Scientist: How does a minibinder hold on to a helical surface where charged side chains surround a patch of aromatic and aliphatic ones? The target is a Streptomyces protein, a WXG100 family type VII secretion target.

Its sequence is: MSHTFEELVAKQRAADEAHTRVEQLRETYGPPAQERWTGTQSGTYETALRAWRDLARDLQTALSEYASEAGRPRPEIETEVERAARSGPADGGAPGTDGA

The starting binder is: MSKKEKKIMKALKKLTEKSFKDPKDQELAFDIAGFAARKILESGDKNAEEILKSAIKETFKDVFAPSGNREEYEKLKKSKDFLKAVDDIAKLA

In silico complex, binder last:
Amino acid sequence: MSHTFEELVAKQRAADEAHTRVEQLRETYGPPAQERWTGTQSGTYETALRAWRDLARDLQTALSEYASEAGRPRPEIETEVERAARSGPADGGAPGTDGA
Amino acid sequence: MSKKEKKIMKALKKLTEKSFKDPKDQELAFDIAGFAARKILESGDKNAEEILKSAIKETFKDVFAPSGNREEYEKLKKSKDFLKAVDDIAKLA
Repeated sequence: MSHTFEELVAKQRAADEAHTRVEQLRETYGPPAQERWTGTQSGTYETALRAWRDLARDLQTALSEYASEAGRPRPEIETEVERAARSGPADGGAPGTDGA
Repeated sequence: MSKKEKKIMKALKKLTEKSFKDPKDQELAFDIAGFAARKILESGDKNAEEILKSAIKETFKDVFAPSGNREEYEKLKKSKDFLKAVDDIAKLA
């Protein structure tokens, strides 16, 4: 296996954190499409966007490889990983533990 | 903000409101695509139309990527109305 389920959950959390960072910059600097930002503000936002895209794409690749190796439908794995990432570590709701 | 930029932003906002159901997704897509449009226009690149077209499509793909929305994007990207709107916006560049 190229990936573990726990690794996918970690990647999902990293992508979610990067997404939150982009939202926080909007709240701090104001709307990027309409505000006149400094070069520093624009650079910081652009860096946060690139980080989010890289992490999201890394996650997408890992999900595809895991689903292929496991012989399982990708949407099923995506749902399980997202649910686990939202619930936090060791909550007992992960697919690798008894959910009932 | 220039008249060209204002036209692009207005059209982008309309497109995001039409494309996304969740107001948070509408806002994020508009923020990212609008930011990209401003950077492209400021660059003066001769290929601004093609670059803007690509930037809009990539932004929408990235915002739709979360689970439950991937299938929506796959249908949207083939939609006649969506493709026409993207082309029309890019031509303003």

Colleague: It has to cover nonpolar surface while accommodating the nearby charges. All the structures and effects on binding here come from computation, not measurement.

Scientist: Let's call the best design so far the template, and make each variant from it. What happens with D31E/E58K in the binder?

Colleague: D31 forms a salt bridge with target R26 and rests against P32, while E58 pairs with target R57. The modelled interaction gets far weaker, and no reliable pose emerges. Lysine may repel R57 and glutamate may be too long, but their effects can't be separated.

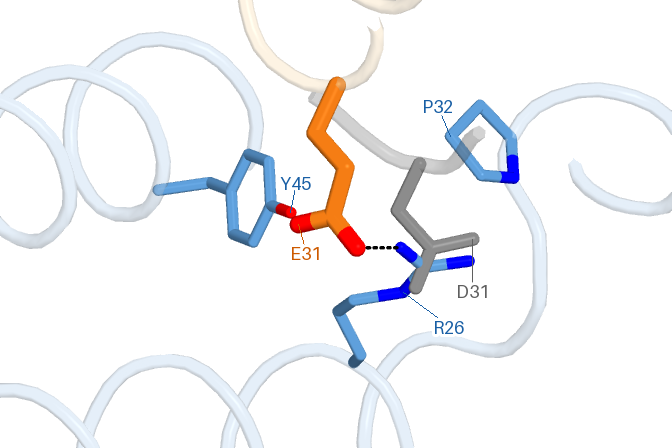
D31E near target R26, P32 and Y45, with the old side chain gray, the new one orange and target residues blue. The close-ups each come from a single predicted structure, whose polar contacts are dashed; the text goes by what most predictions agree on, which may be fewer bonds.

Scientist: And L28S/R38A?

Colleague: L28 lies against target H19. R38 touches target A33 and hydrogen-bonds to the target backbone at P32 and E35. Computed binding goes down sharply. Serine hydrogen-bonds to H19, but alanine has no lasting partner, and binder R70 loses its salt bridge to target E78. The smaller side chains probably give up too much contact.

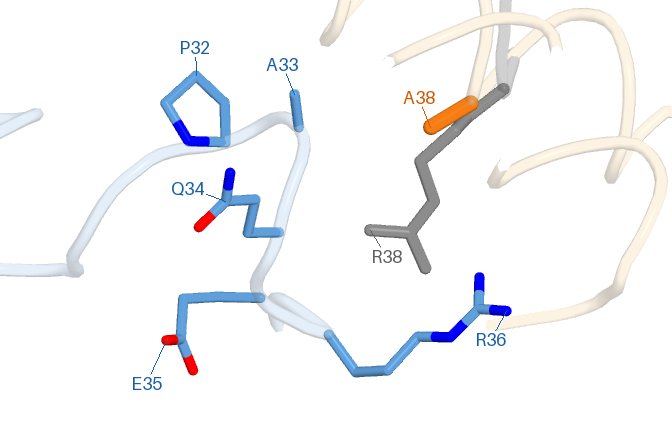
R38A beside target residues P32 through R36.

Scientist: What about E27M/R70P?

Colleague: E27 pairs with target R26, and R70 pairs with target E78 while lying against the like-charged R74. Predicted binding is about the same, so the template stays. Methionine still leans on R26, and proline grazes R74. Either those salt bridges add little, or relief from repulsion offsets their loss.

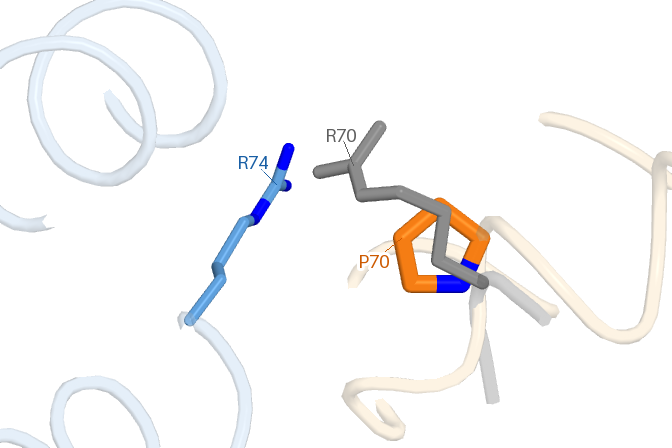
R70P near target R74, with the old binder laid onto the new pose.

Scientist: How does F30V/D31K fare?

Colleague: F30 sits against target A33, and D31 pairs with target R26. This is a much poorer predicted binder, with no dependable pose. A positive lysine facing arginine is a plausible cause, though the lost ring may also matter.

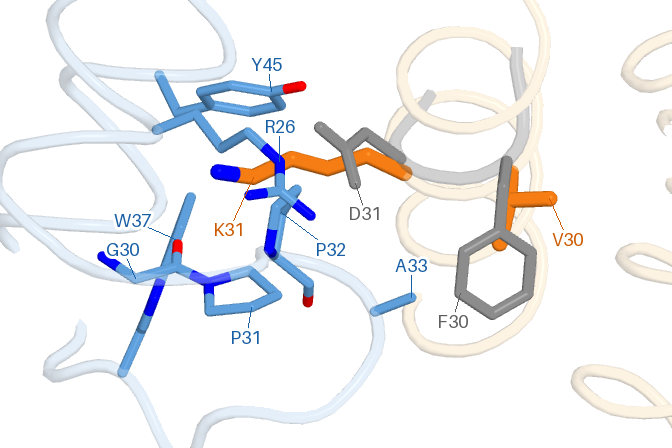
F30V/D31K on the earlier pose, near target R26, P32 and A33.

Scientist: And D31K/E58L?

Colleague: The original acids pair with target R26 and R57, respectively. Computed binding falls steeply, and the binder can't be placed with confidence. Neither replacement can form a salt bridge with arginine, which may explain it.

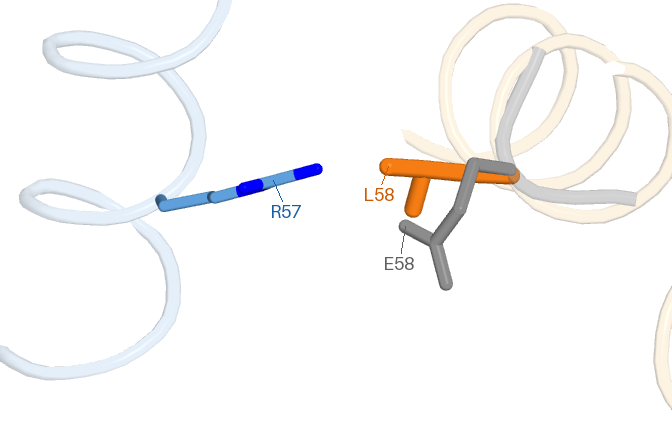
E58L on the earlier pose, beside target R57.

Scientist: What does D31N/R70K do?

Colleague: D31 meets target R26 and P32, and R70 meets target R74 and E78. The modelled interaction gets much weaker, leaving the pose uncertain. Asparagine keeps aspartate's size without its charge, so I suspect that charge matters, although the lysine could contribute.

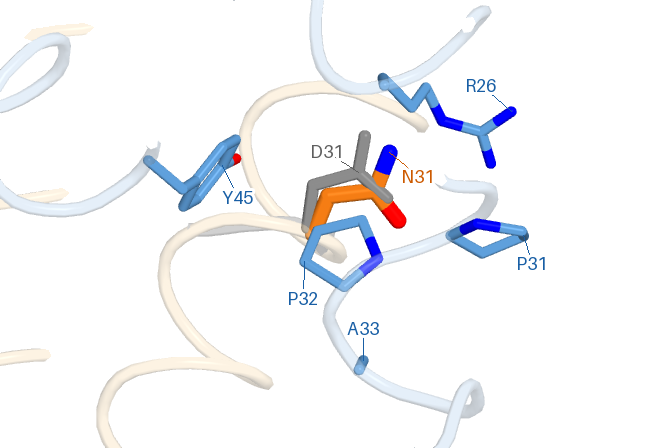
D31N on the earlier pose, near target R26, P32 and Y45.

Scientist: What about L28F/R38N?

Colleague: L28 touches target H19, and R38 bonds to the backbone of the target's loop. This is a better predicted binder and becomes the template. F28 spans target H19, V22 and W52, while N38 only brushes A33. Binder F35 loses contact with target L49, and binder R70 its bridge to E78. The ring's broader packing probably outweighs those losses, though neither edit is isolated.

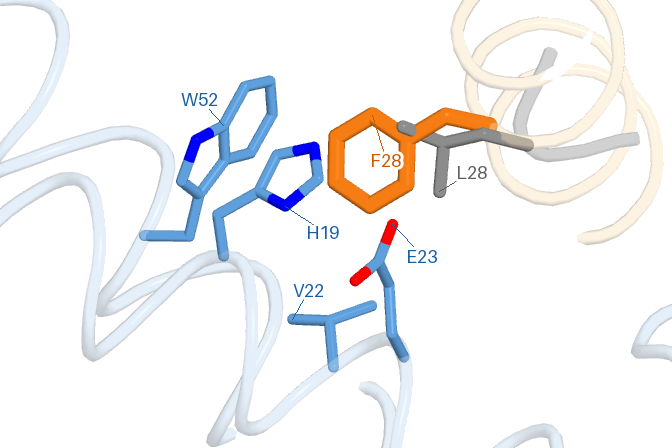
L28F among target H19, V22, E23 and W52.

Scientist: And F28E/K39Q on that template?

Colleague: F28 covers that same patch, and K39 forms a salt bridge with target E46. Computed binding goes far down. Glutamate touches and hydrogen-bonds to H19 alone, and glutamine skims target S42. Binder F35 regains L49 and binder N38 bonds to the P32 backbone, but that apparently can't replace the ring and the charge pair.

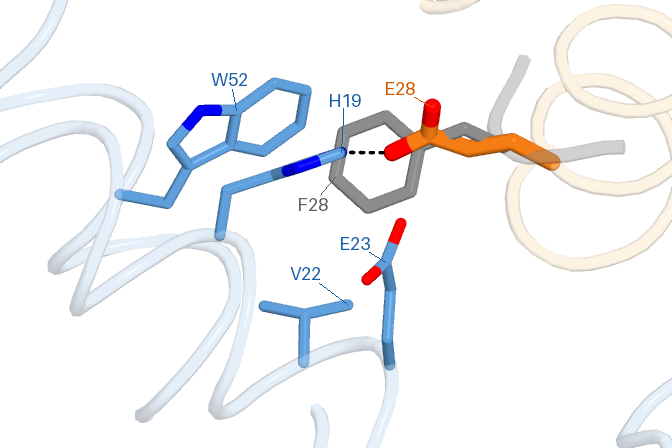
F28E beside target H19, V22, E23 and W52.

Scientist: How about F28M/R70A?

Colleague: F28 touches target H19, V22 and W52, and R70 lies against target R74. The modelled interaction gets weaker. Methionine keeps H19 and W52 but misses V22, while alanine makes no stable contact. A flexible chain may fill this patch less well than a ring.

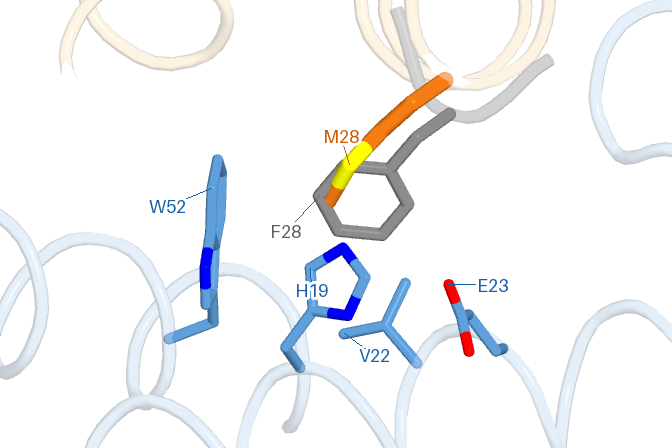
F28M facing target H19, V22, E23 and W52.

Scientist: What comes of D31E/R70L?

Colleague: D31 pairs with target R26, and R70 neighbors target R74. The variant is a far poorer predicted binder. Glutamate touches R26 without the salt bridge or the P32 contact, and leucine barely reaches target Q60 and R74. Binder K39 also loses its bridge to E46. This suggests that position 31 needs a particular reach as well as a negative charge.

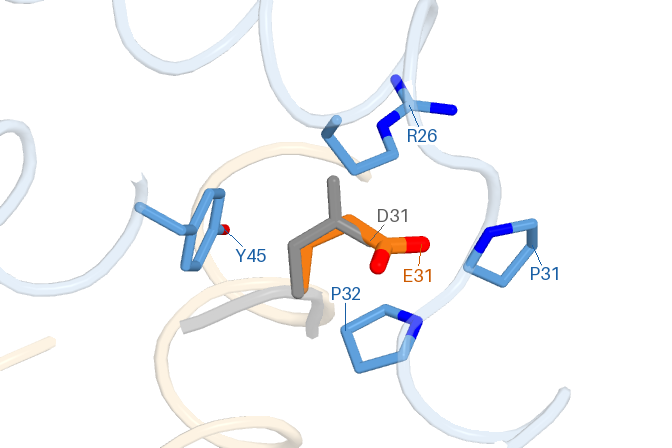
D31E near target R26, P31, P32 and Y45.

Scientist: And I32W/R70Y?

Colleague: I32 nestles against target L49 and W52, and R70 against target R74. Computed binding drops a long way. Tryptophan keeps isoleucine's partners and adds target R53, tyrosine meets target Q60, and binder P66 gains W52. These contacts don't explain the drop, though tryptophan may be too bulky here.

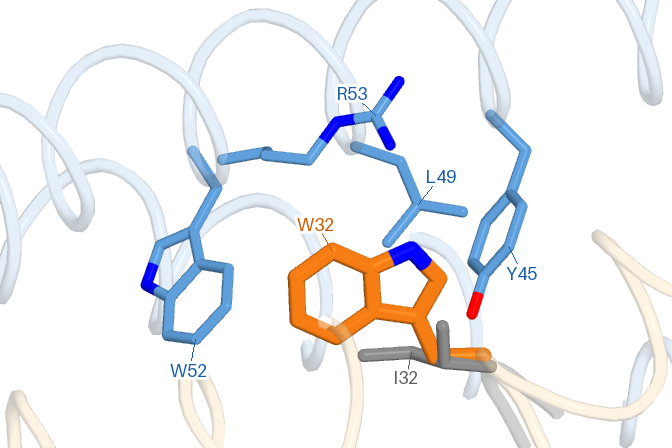
I32W among target Y45, L49, W52 and R53.

Scientist: What happens with F28S/D62E?

Colleague: F28 covers target H19, V22 and W52. D62 also touches W52, and bridges to target R53 and R57. The modelled interaction gets far weaker. Serine hardly reaches H19, glutamate keeps only R53, and binder A65 loses target Q60. Lost packing and a less well placed acid could both contribute.

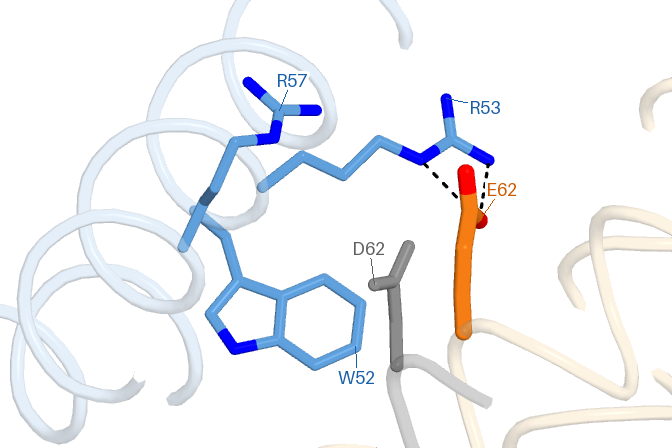
D62E beside target W52, R53 and R57.

Scientist: And F28M/D31F?

Colleague: F28 lies on the patch around target V22, and D31 pairs with target R26. Predicted binding is much poorer, with no trustworthy pose. The earlier methionine variant suffers less, which points tentatively to the loss of aspartate.

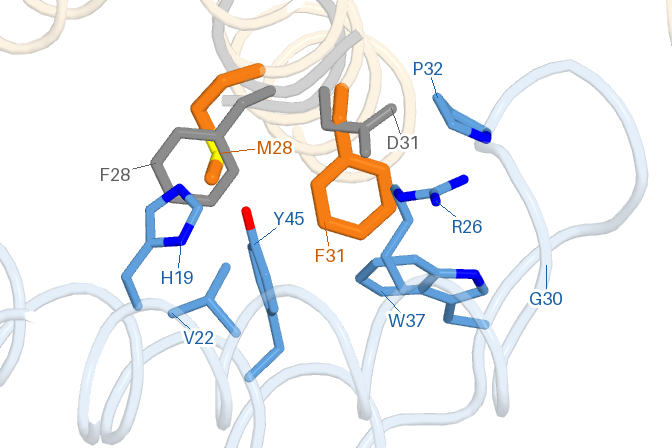
F28M/D31F near target H19, V22, R26 and P32.

Scientist: What about M1Q/E5N?

Colleague: M1 grazes target A33, and E5 has no regular partner. Computed binding is essentially unchanged, and the template stays. Now asparagine grazes A33 and glutamine has no partner, so both positions seem peripheral.

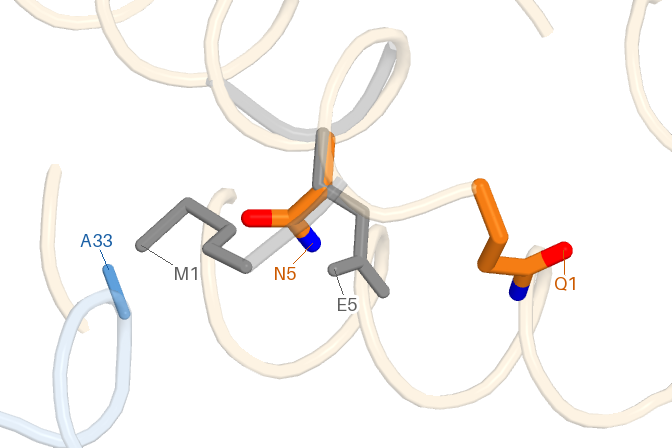
M1Q/E5N near target A33, with the old binder laid onto the new pose.

Scientist: How does M9I/P66Y fare?

Colleague: M9 only brushes target A33, and P66 target Q60 and E82. The modelled interaction gets stronger, and both edits join the template. I9 settles against A33. Y66 lies against target A15, H19 and W52 and hydrogen-bonds to D16, while binder A65 gains a backbone hydrogen bond to Q60. Tyrosine's added contacts look the likelier cause, but isoleucine may share the credit.

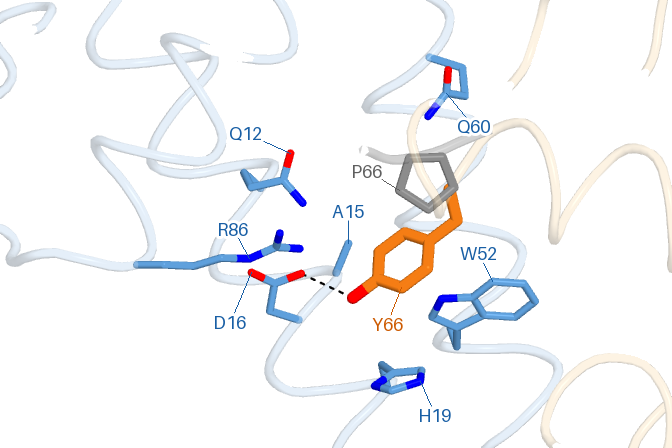
P66Y among target A15, D16, H19, W52 and Q60.

Scientist: And D31K/Y66F?

Colleague: D31 pairs with target R26, close to the target's acidic E23, and Y66 bonds to target D16. Computed binding goes down heavily, and no convincing pose remains. Every variant with D31K behaves this way, so we can't tell what tyrosine's hydroxyl is worth.

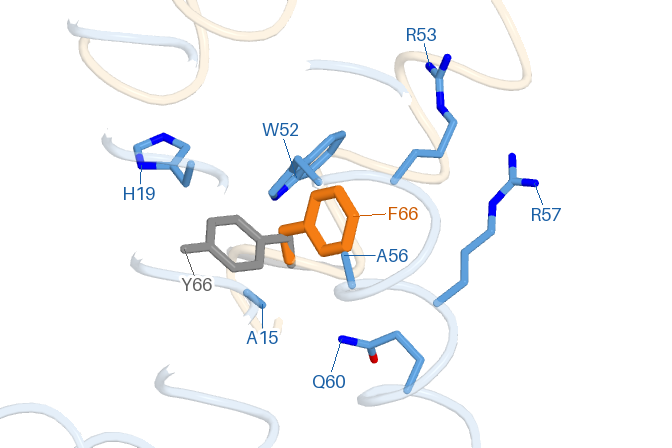
Y66F on the earlier pose, near target A15, H19 and W52.

Scientist: What does E27W/F28Q do?

Colleague: E27 bridges to target R26, and F28 spans target H19, V22 and W52. The result is a poorer predicted binder. Tryptophan rests on R26, and glutamine keeps only H19, with a hydrogen bond. Binder K24 gains a bridge to target E23, while binder D62 loses W52. Since an earlier variant tolerates E27M, losing the ring at 28 is the likelier cost.

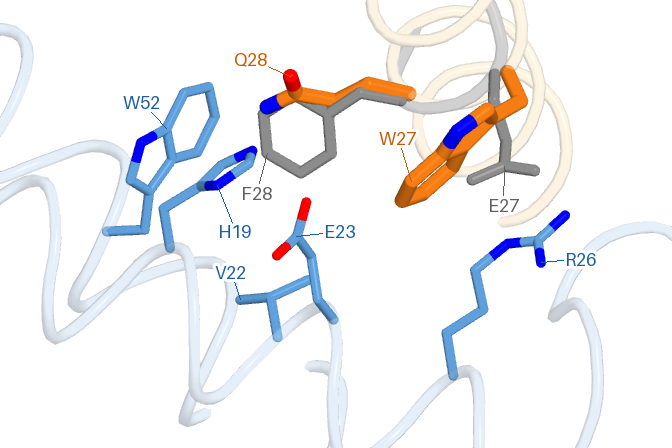
E27W/F28Q near target H19, V22, E23, R26 and W52.

Scientist: How about N38R/K39R?

Colleague: N38 hydrogen-bonds to the backbone of target A33, and K39 pairs with target E46. The modelled interaction holds about level, so neither edit is kept. R38 bonds to the target backbone at P32, A33 and E35, and R39 preserves the salt bridge. The extra bonds may only repay the cost of ordering and desolvating arginine.

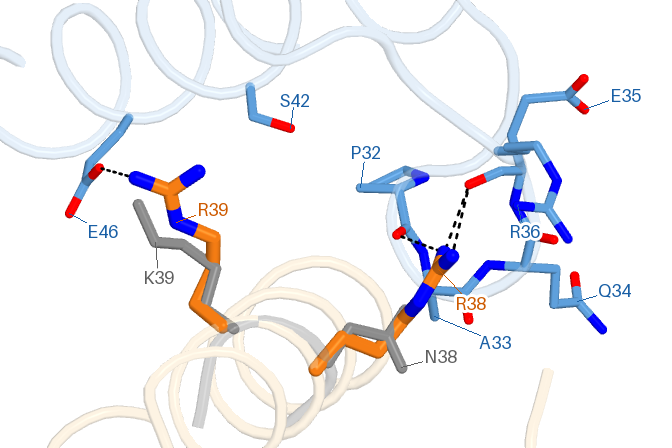
N38R/K39R near target P32, A33, E35 and E46.

Scientist: And M1L/F30Q?

Colleague: M1 skims target A33, and F30 lies against it. Computed binding hardly moves, and the template stays. Leucine contacts target A33 and Q34, while glutamine holds on to nothing. Either F30 adds little or leucine compensates.

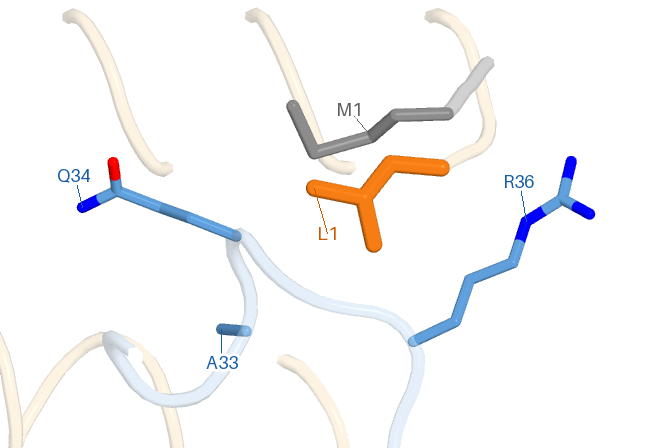
M1L beside target A33, Q34 and R36.

Scientist: Which design is best overall?

Colleague: The one carrying M9I/L28F/R38N/P66Y. It is a far better predicted binder than the start, with a confidently modelled interface.

Its sequence is: MSKKEKKIIKALKKLTEKSFKDPKDQEFAFDIAGFAANKILESGDKNAEEILKSAIKETFKDVFAYSGNREEYEKLKKSKDFLKAVDDIAKLA

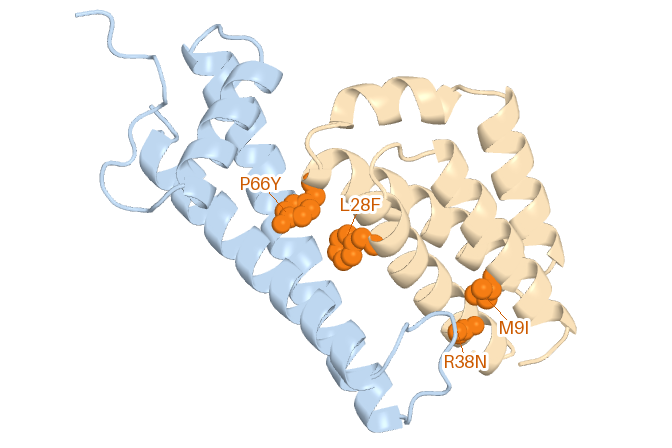
The final complex, with the target pale blue, the binder pale orange and side chains that differ from the start as orange spheres.

Scientist: So what does this target want from a binder?

Colleague: The predictions favor a short acid, aspartate, at binder position 31, facing target R26. Every variant replacing it fares far worse, even with glutamate, though each carries another edit too. They also favor aromatic rings around target H19 and W52: phenylalanine at 28, which reaches V22, and tyrosine at 66, which bonds to D16.

The best design keeps binder I32 against target L49 and W52, and binder F35, never varied, against target W37 and Y45. Around these, binder E58 and D62 meet the target's R53 and R57 patch, and binder K39 meets target E46. Binder positions 1, 5, 27, 30, 38 and 70 look more forgiving.

The predictions argue against changing the charge or length at 31 and against small or polar residues at 28. Less certainly, they disfavor a bulky ring at 32 and a longer acid at 62.